# Reading a minibinder interface through its mutants

The starting design is an 88-residue helical minibinder set against a bacterial DUF5678 domain-containing protein. All the structures here are models, and every effect on binding is predicted from them rather than measured.

Target sequence: MKSKQQVVSENFEAFEKQLPQLLQTHAGKYALLRDKKVVEFFDSVGDAVKYGRDNFPDGLYSVQLVTQEVEDLGYFSHAVP

Starting binder: SEEEEEEERVARIILELVQRLLREMEEEGEEDEPAVEELLRALARVLERKLANGELPSYNVLQQGALFILQLGGDPGAAMYLFQLLRR

Co-folded model of the target and the binder:
């Protein structure tokens, strides 16, 4: 059985791969992920949590903000001079 | 200002909770949690640097930290309260 940490981590890795495209279409939205896929976008964290509770009662989903935060932190930008 | 002091307090709370999550992940330790753990370490480093320099972290950094706390922490009500403080 997957732990919540494993679900969040697997979904984050999938989200990270899609982030460049999501930044062009849904910047600033909250993306809800289930089974390594983005399911829906929301304007607020509250809406995302409500959707997750209503649709995934097992709690096995995660939410990410569509932002350049990872690149702003510099970890995926090691090639930046 | 009163606004800057409140934001600094929220940032320090988020930093403490992120560091607590990192310690818990390290103690549970043998599973590969590589991308999330690396991001949490980066968040903690940025928060520490900004607070040491008397600067406020960006709104997006604070929100990202609160999202991980909401999803991985043991107290989702505290995380939702942090979101309310960040939105004003």
């Amino acid at each position: 059985m997957k732990s919540k940490q494993q679900v969040v981590s697997e979904n984050f890795e999938a989200f990270e791969k899609q982030l460049p495209q999501l930044l062009q279409t849904h910047a600033g939205k909250y993306a809800l992920l289930r089974d390594k896929k983005v399911v829906e976008f929301f304007d607020s964290v509250g809406d995302a949590v409500k959707y997750g509770r209503d649709n995934f009662p097992d709690g096995l989903y995660s939410v990410q903000l569509v932002t350049q935060e990872v690149e702003d932190l510099g970890y995926f930008s090691h090639a930046v001079p | 200002s009163e606004e800057e002091e409140e934001e600094e307090r929220v940032a320090r709370i988020i930093l403490e909770l992120v560091q607590r999550l990192l310690r818990e992940m390290e103690e549970e330790g043998e599973e590969d949690e590589p991308a999330v753990e690396e991001l949490l370490r980066a968040l903690a480093r940025v928060l520490e640097r900004k607070l040491a320099n008397g600067e406020l972290p960006s709104y997006n950094v604070l929100q990202q930290g609160a999202l991980f706390i909401l999803q991985l922490g043991g107290d989702p009500g505290a995380a939702m309260y942090l979101f309310q403080l960040l939105r004003r």

The binder's third helix lies across the middle of the site, where Leu67 rests against target Tyr30 and the strand running from Val63 to Leu65. Binder Met25, Glu33, Val36, Leu39, Phe68 and Leu72 meet a target helix spanning Lys4 to Phe12. Elsewhere, binder Leu43 touches target Leu73, while Met80 and Phe83 on the fourth helix cover target Val45.

Each mutant is compared with the current lead, the best design so far. Substitutions are always in the binder.

1. Is Leu67Ile predicted to bind more strongly, more weakly or about the same? More weakly. Leu67 nestles among target Tyr30, Val63, Gln64 and Leu65, whereas the mutant has no reliable modelled position on the target. Isoleucine is just as greasy but branches closer to the backbone, so shape probably matters here.

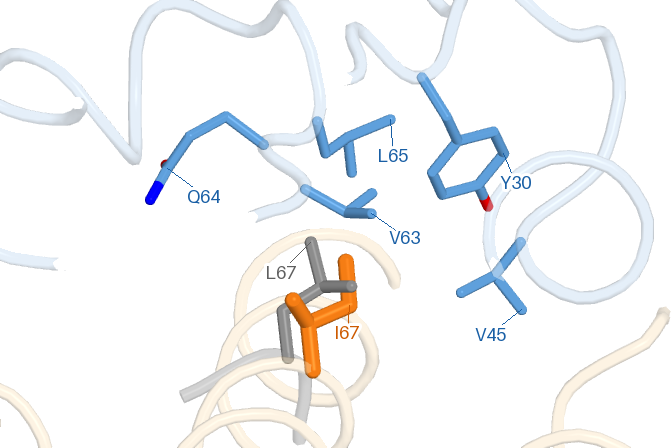
Leu67Ile beside target Tyr30, Val45 and Val63 to Leu65, with the old side chain gray, the new one orange and target residues blue. Here and below, any dashes link polar atoms that lie close in one sampled model; a bond that most other predictions lack is treated as absent in the text.

2. If we introduce Leu43Val, should we expect an improvement? No, expect a steep decline. Leu43 leans on target Leu73, and with valine the model cannot settle on a binding arrangement. The shorter side chain may fall short of its partner or support the second helix less well.

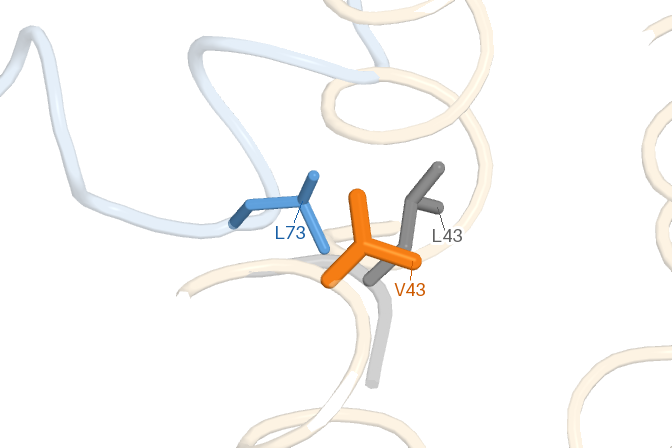
Leu43Val near target Leu73, overlaid on the earlier design's pose.

3. Is Phe83Tyr predicted to be the better binder? No, it is predicted to be far worse. Phe83 covers target Val45, and adding a hydroxyl leaves the docking uncertain. A polar group plausibly costs too much to bury against this nonpolar patch.

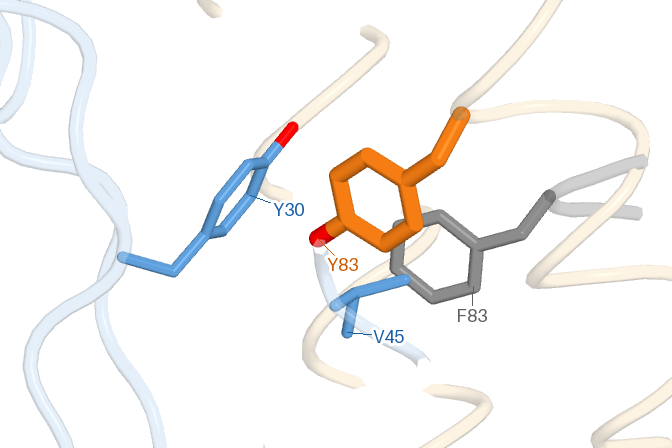
Phe83Tyr with target Tyr30 and Val45.

4. Does combining Glu28Lys, Glu31Leu, Glu33Met and Ala35Val give a stronger, weaker or unchanged prediction? Much weaker, with no dependable complex. In the lead, Glu33 sits against target Gln5, Glu28 grazes it, Ala35 brushes target Glu13 and Glu31 has no regular partner. Removing three negative charges and adding a positive one transforms this corner, but no single substitution can be blamed.

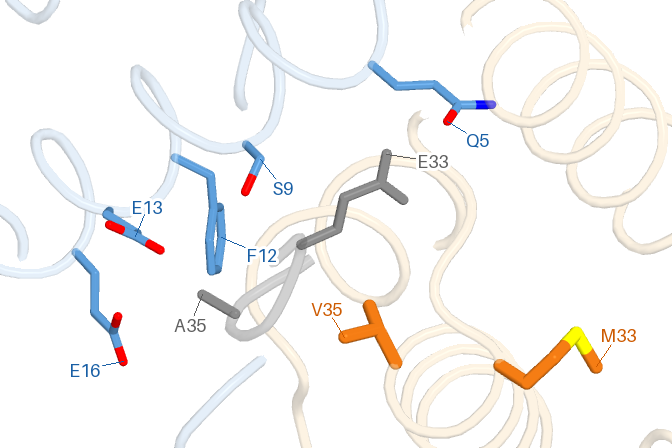
Glu33Met and Ala35Val, overlaid on the earlier pose, near target Gln5, Ser9, Phe12 and Glu13.

5. Should we expect Phe68Asp to help? No, expect a large drop. Phe68 presses against target Val8, and the aspartate mutant finds no convincing placement. A small, charged side chain likely both leaves a gap and resists burial beside valine.

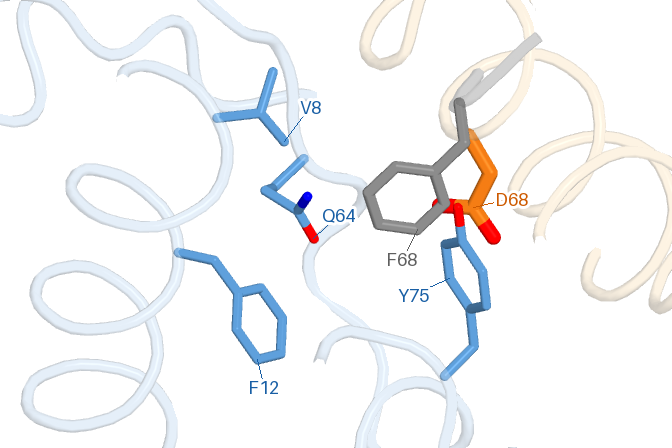
Phe68Asp among target Val8, Phe12, Gln64 and Tyr75.

6. Does Arg87Met come out ahead in the prediction? No, it is comparable. Arg87 only skims target Ser44, and methionine makes no lasting contact. Binder Val36 also loses touch with target Val8, at little apparent cost. Position 87 seems peripheral, and the lead stays.

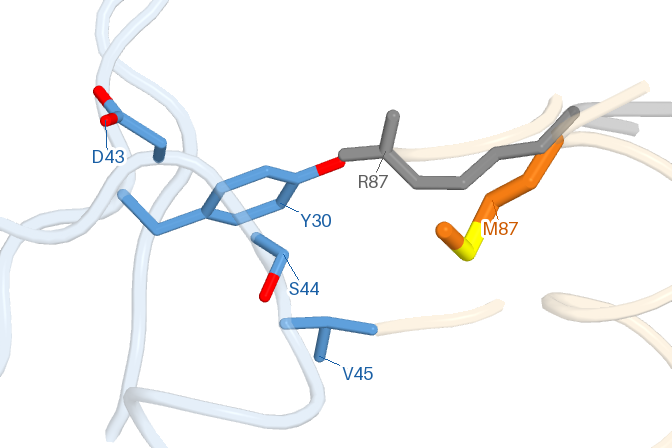
Arg87Met near target Tyr30, Asp43, Ser44 and Val45.

7. Where does Arg41His fall: stronger, weaker or unchanged? Essentially unchanged, by prediction. Neither side chain engages the target consistently, which probably explains the indifference. Binder Asn60 gains contact with target Leu65 while Met80 loses target Val45, and the substitution is not kept.

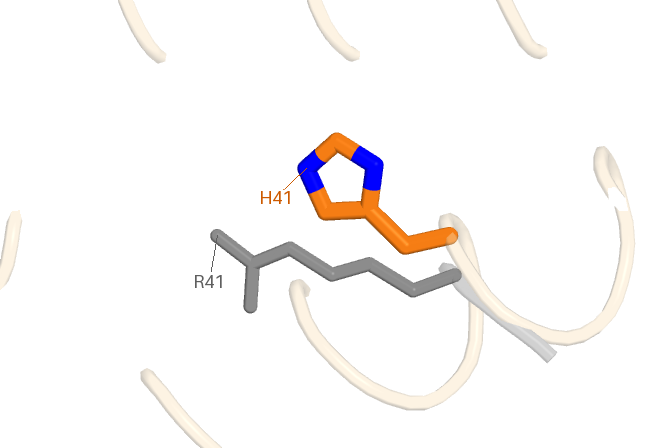
Arg41His, with no target residue close enough to draw.

8. Would we expect a gain from Leu43Asp, Val46Asp, Leu72Val and Arg87Trp together? No, expect a severe decline, with no trustworthy pose. Leu43 and, marginally, Val46 meet target Leu73, while Leu72 lies along target Lys4, Gln5 and Val8, and Arg87 is near target Ser44. Two acids facing a leucine look unfavorable, though their effect cannot be separated from the others.

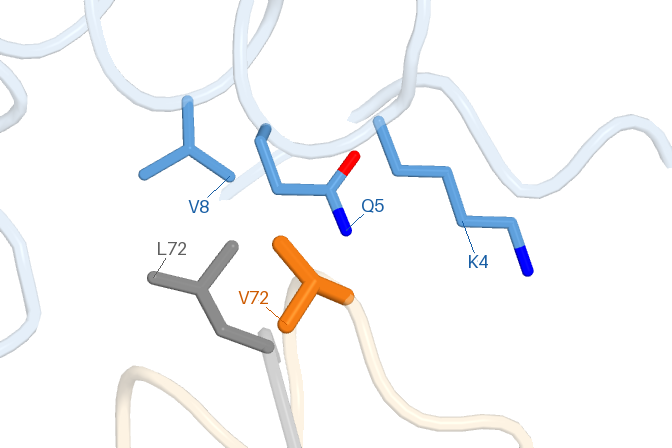
Leu72Val against target Lys4, Gln5 and Val8.

9. Is Glu33Thr the better binder in the model? Yes, it is predicted to be better and becomes the current lead. Glutamate in this loop touches only target Gln5, whereas threonine meets Gln5, Gln6 and Ser9. A compact, uncharged polar side chain may let the loop settle closer to this polar stretch of helix.

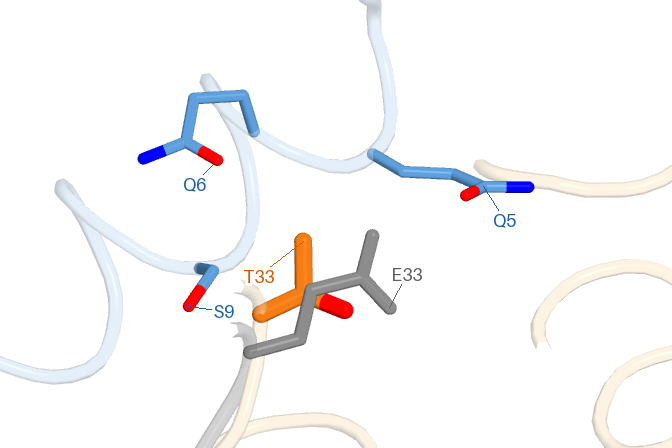
Glu33Thr alongside target Gln5, Gln6 and Ser9.

10. Taken together, do Glu31Trp, Leu39Pro, Phe68Met and Phe83Gln strengthen, weaken or preserve predicted binding? They weaken it greatly, and the binder's placement becomes unclear. In the current lead, Glu31 hydrogen-bonds to target Ser3, Leu39 touches target Phe12 and Leu73, and the two phenylalanines cover target Val8 and Val45. All are altered at once, and proline may also distort the second helix, so the cause remains open.

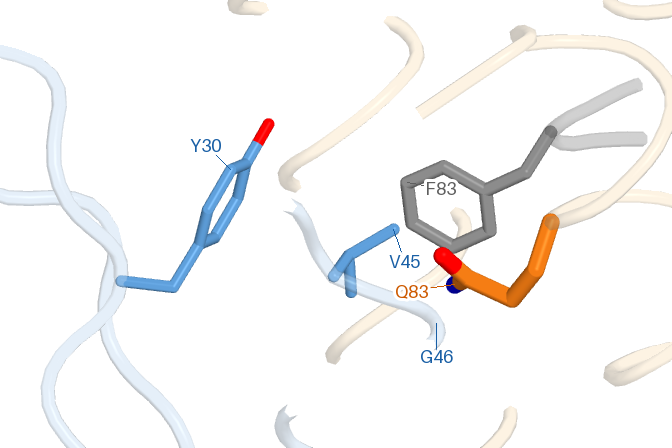
Phe83Gln near target Tyr30, Val45 and Gly46.

11. If we make Glu31Lys, should binding improve? No, expect a decline. The hydrogen bond to target Ser3 disappears, and lysine finds no steady replacement. Binder Met25, Thr33 and Met80 also lose contact with target Gln5, Gln6 and Val45, respectively. Glutamate can accept a hydrogen bond and lysine's side chain cannot, so an anchor for the loop may be gone.

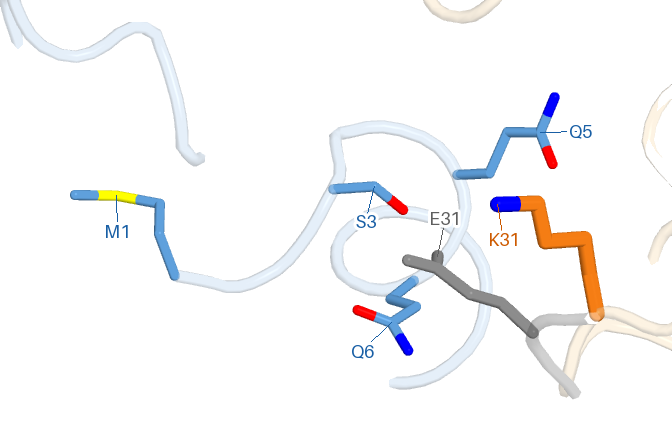
Glu31Lys near target Met1, Ser3, Gln5 and Gln6.

12. Is Leu67Phe predicted to beat the lead? No, it is predicted to be much worse. Leucine's fit against target Tyr30 and Val63 to Leu65 gives way to an unresolved complex. The ring may be too bulky, and together with the isoleucine result, this suggests that hydrophobicity alone is not enough.

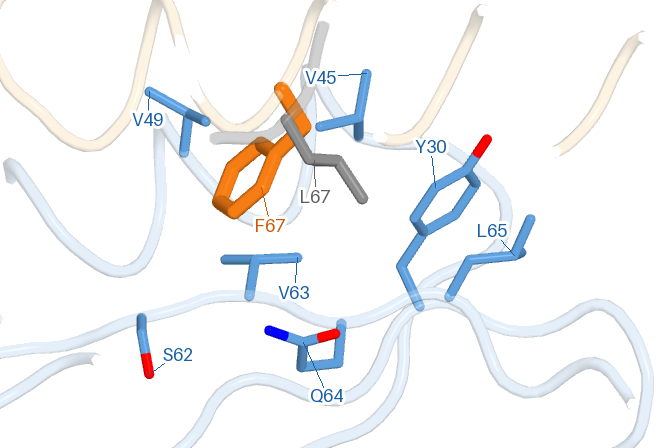
Leu67Phe among target Tyr30, Val45, Val49 and Ser62 to Leu65.

13. Stronger, weaker or no change: what is predicted for Ser58Ala? Far weaker. Ser58, in the loop before the third helix, hydrogen-bonds to target Glu69, and the alanine mutant cannot be placed with confidence. Only a hydroxyl is removed, so that group likely helps secure the loop.

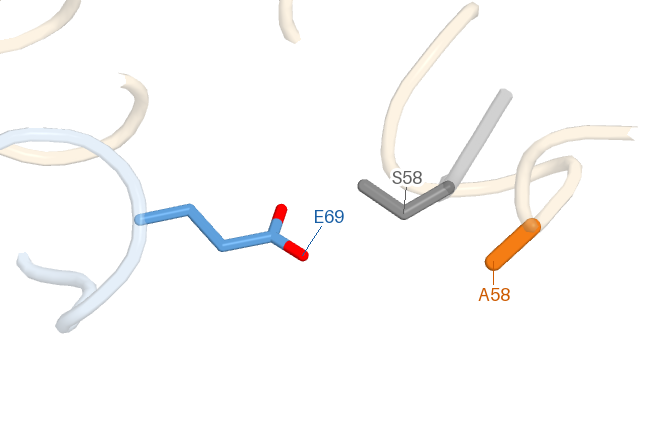
Ser58Ala near target Glu69, overlaid on the earlier design's pose.

14. Should we expect Leu72Arg to improve matters? No, expect a sharp fall. Leu72 fits against target Lys4, Gln5 and Val8, but arginine yields no credible docking. A long, positive side chain is probably unwelcome beside both a lysine and a nonpolar valine.

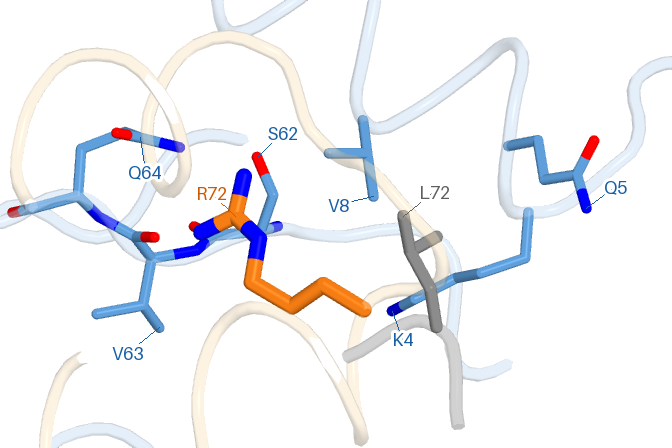
Leu72Arg, overlaid on the earlier pose, with target Lys4, Gln5, Val8 and Ser62 to Gln64.

15. Does the model favor Gln71Asn? Yes, it is predicted to bind better and takes over as the lead, retaining Thr33. Asparagine keeps the hydrogen bond to the backbone of target Val63 and the contact with Ser62, while trading packing on Val63 for Val8. Binder Phe68 now reaches target Phe12 and Gln64, and Leu70 reaches target Val49, although Ala35, Asn60 and Leu72 lose target Glu13, Thr67 and Lys4, respectively. Making the same bond with a shorter amide may seat the third helix more snugly.

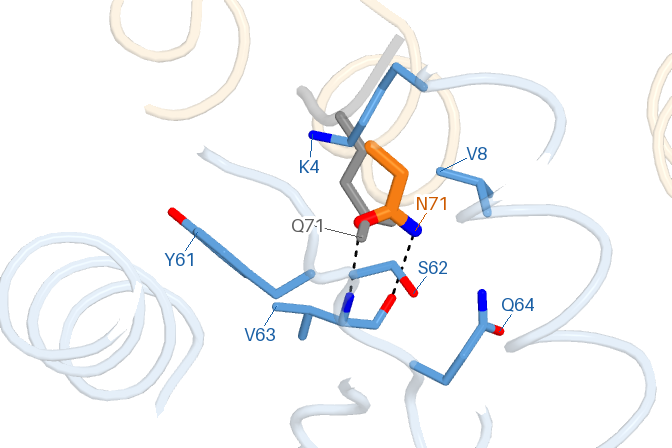
Gln71Asn between target Lys4 and Val8 and the stretch from Tyr61 to Gln64.

16. Is Asn71Lys expected to be stronger, weaker or level? Much weaker. Asn71 fits between target Val8 and Ser62 and bonds to the Val63 backbone, while lysine leaves no well-defined complex. Both amides can be accommodated here, so lysine's extra length and charge are the likely trouble.

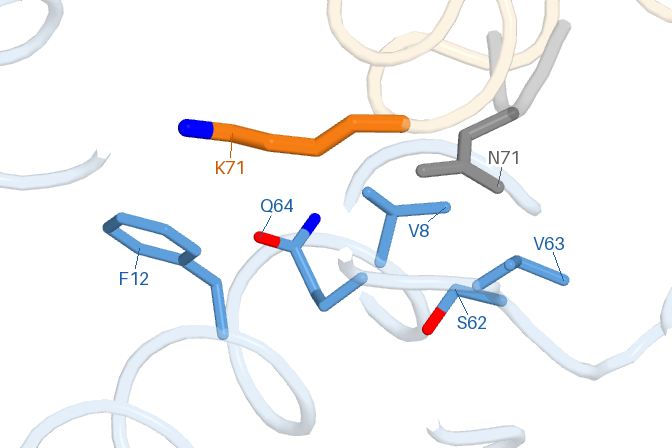
Asn71Lys with target Val8, Phe12 and Ser62 to Gln64.

17. If we introduce Leu39His, should we expect a better binder? Yes, improvement is expected, and histidine joins Thr33 and Asn71 in the lead. It keeps leucine's contact with target Phe12 but gives up Leu73. Binder Ala35 regains target Glu13 and Val46 meets target Asp72, while Asn60 loses target Glu69. A flat, polar ring may suit the spot beside Phe12, though the contacts do not clearly explain the gain.

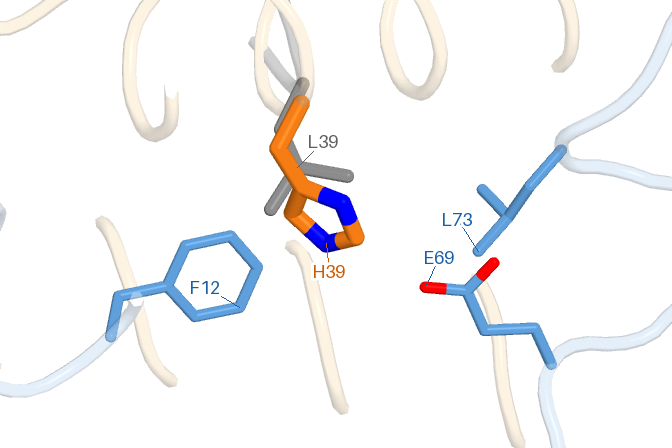
Leu39His near target Phe12, Glu69 and Leu73.

18. Is the mutant carrying Ala42Arg, Asn53Arg, Gln63Ile and Ile69Val predicted to be better? Yes, it is, and all four are kept. Ala42 grazes target Asp72 and Leu73, and arginine grazes only Leu73. Ile63 gives up glutamine's hydrogen bond to target Tyr30 and just brushes Tyr30 and Leu65. Positions 53 and 69 have no consistent target contact before or after. These contacts do not account for the improvement, and no substitution can be credited individually.

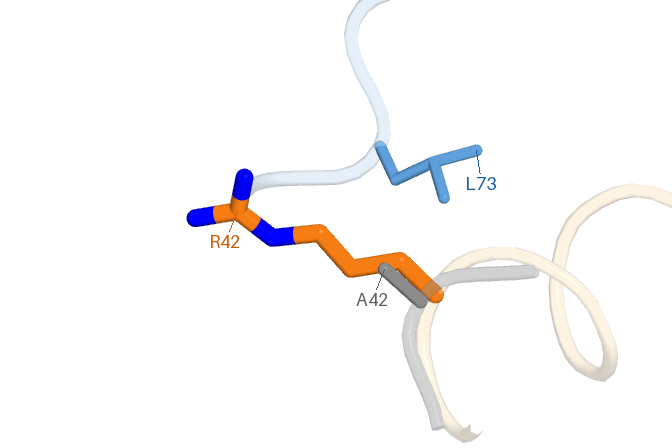
Ala42Arg beside target Leu73.

That last mutant is the best design overall, predicted to bind far better than the start through a confidently modelled interface. It carries Glu33Thr, Leu39His, Ala42Arg, Asn53Arg, Gln63Ile, Ile69Val and Gln71Asn.

Final binder: SEEEEEEERVARIILELVQRLLREMEEEGEEDTPAVEEHLRRLARVLERKLARGELPSYNVLIQGALFVLNLGGDPGAAMYLFQLLRR

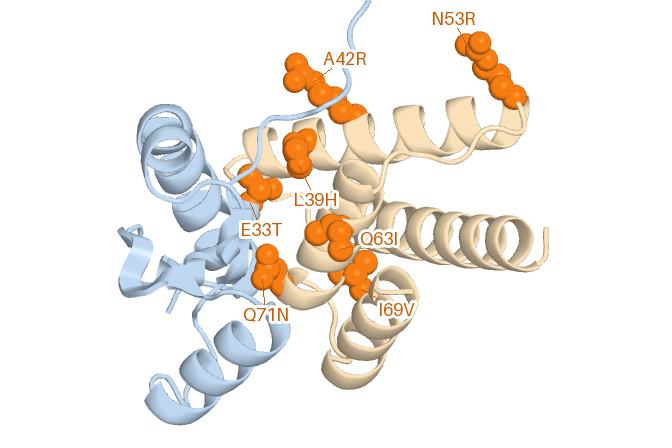
The final complex, with the target pale blue, the binder pale orange and side chains that differ from the start shown as orange spheres.

So what does this target want? The predictions favor a closely fitted third helix in the binder: leucine at 67 against target Tyr30 and Val63 to Leu65, phenylalanine at 68 against target Phe12 and Gln64, and leucine at 72 against target Gln5 and Val8. Position 71 does best with a short amide that bonds to the target's Val63 backbone. Binder Leu70, Met80 and Phe83 supply nonpolar cover for target Val45 and Val49.

Around that center, the predictions favor threonine at binder position 33, by target Gln5 and Ser9, and histidine at 39, by target Phe12. They also favor keeping Glu31, Leu43 and Ser58, although their contacts come from earlier leads and are not prominent in the final model.

The main things they warn against are charged replacements at binder positions 68, 71 and 72, a different shape at 67, a shorter side chain at 43 and an added hydroxyl at 83. Against this target, even a conservative substitution can carry a large predicted cost.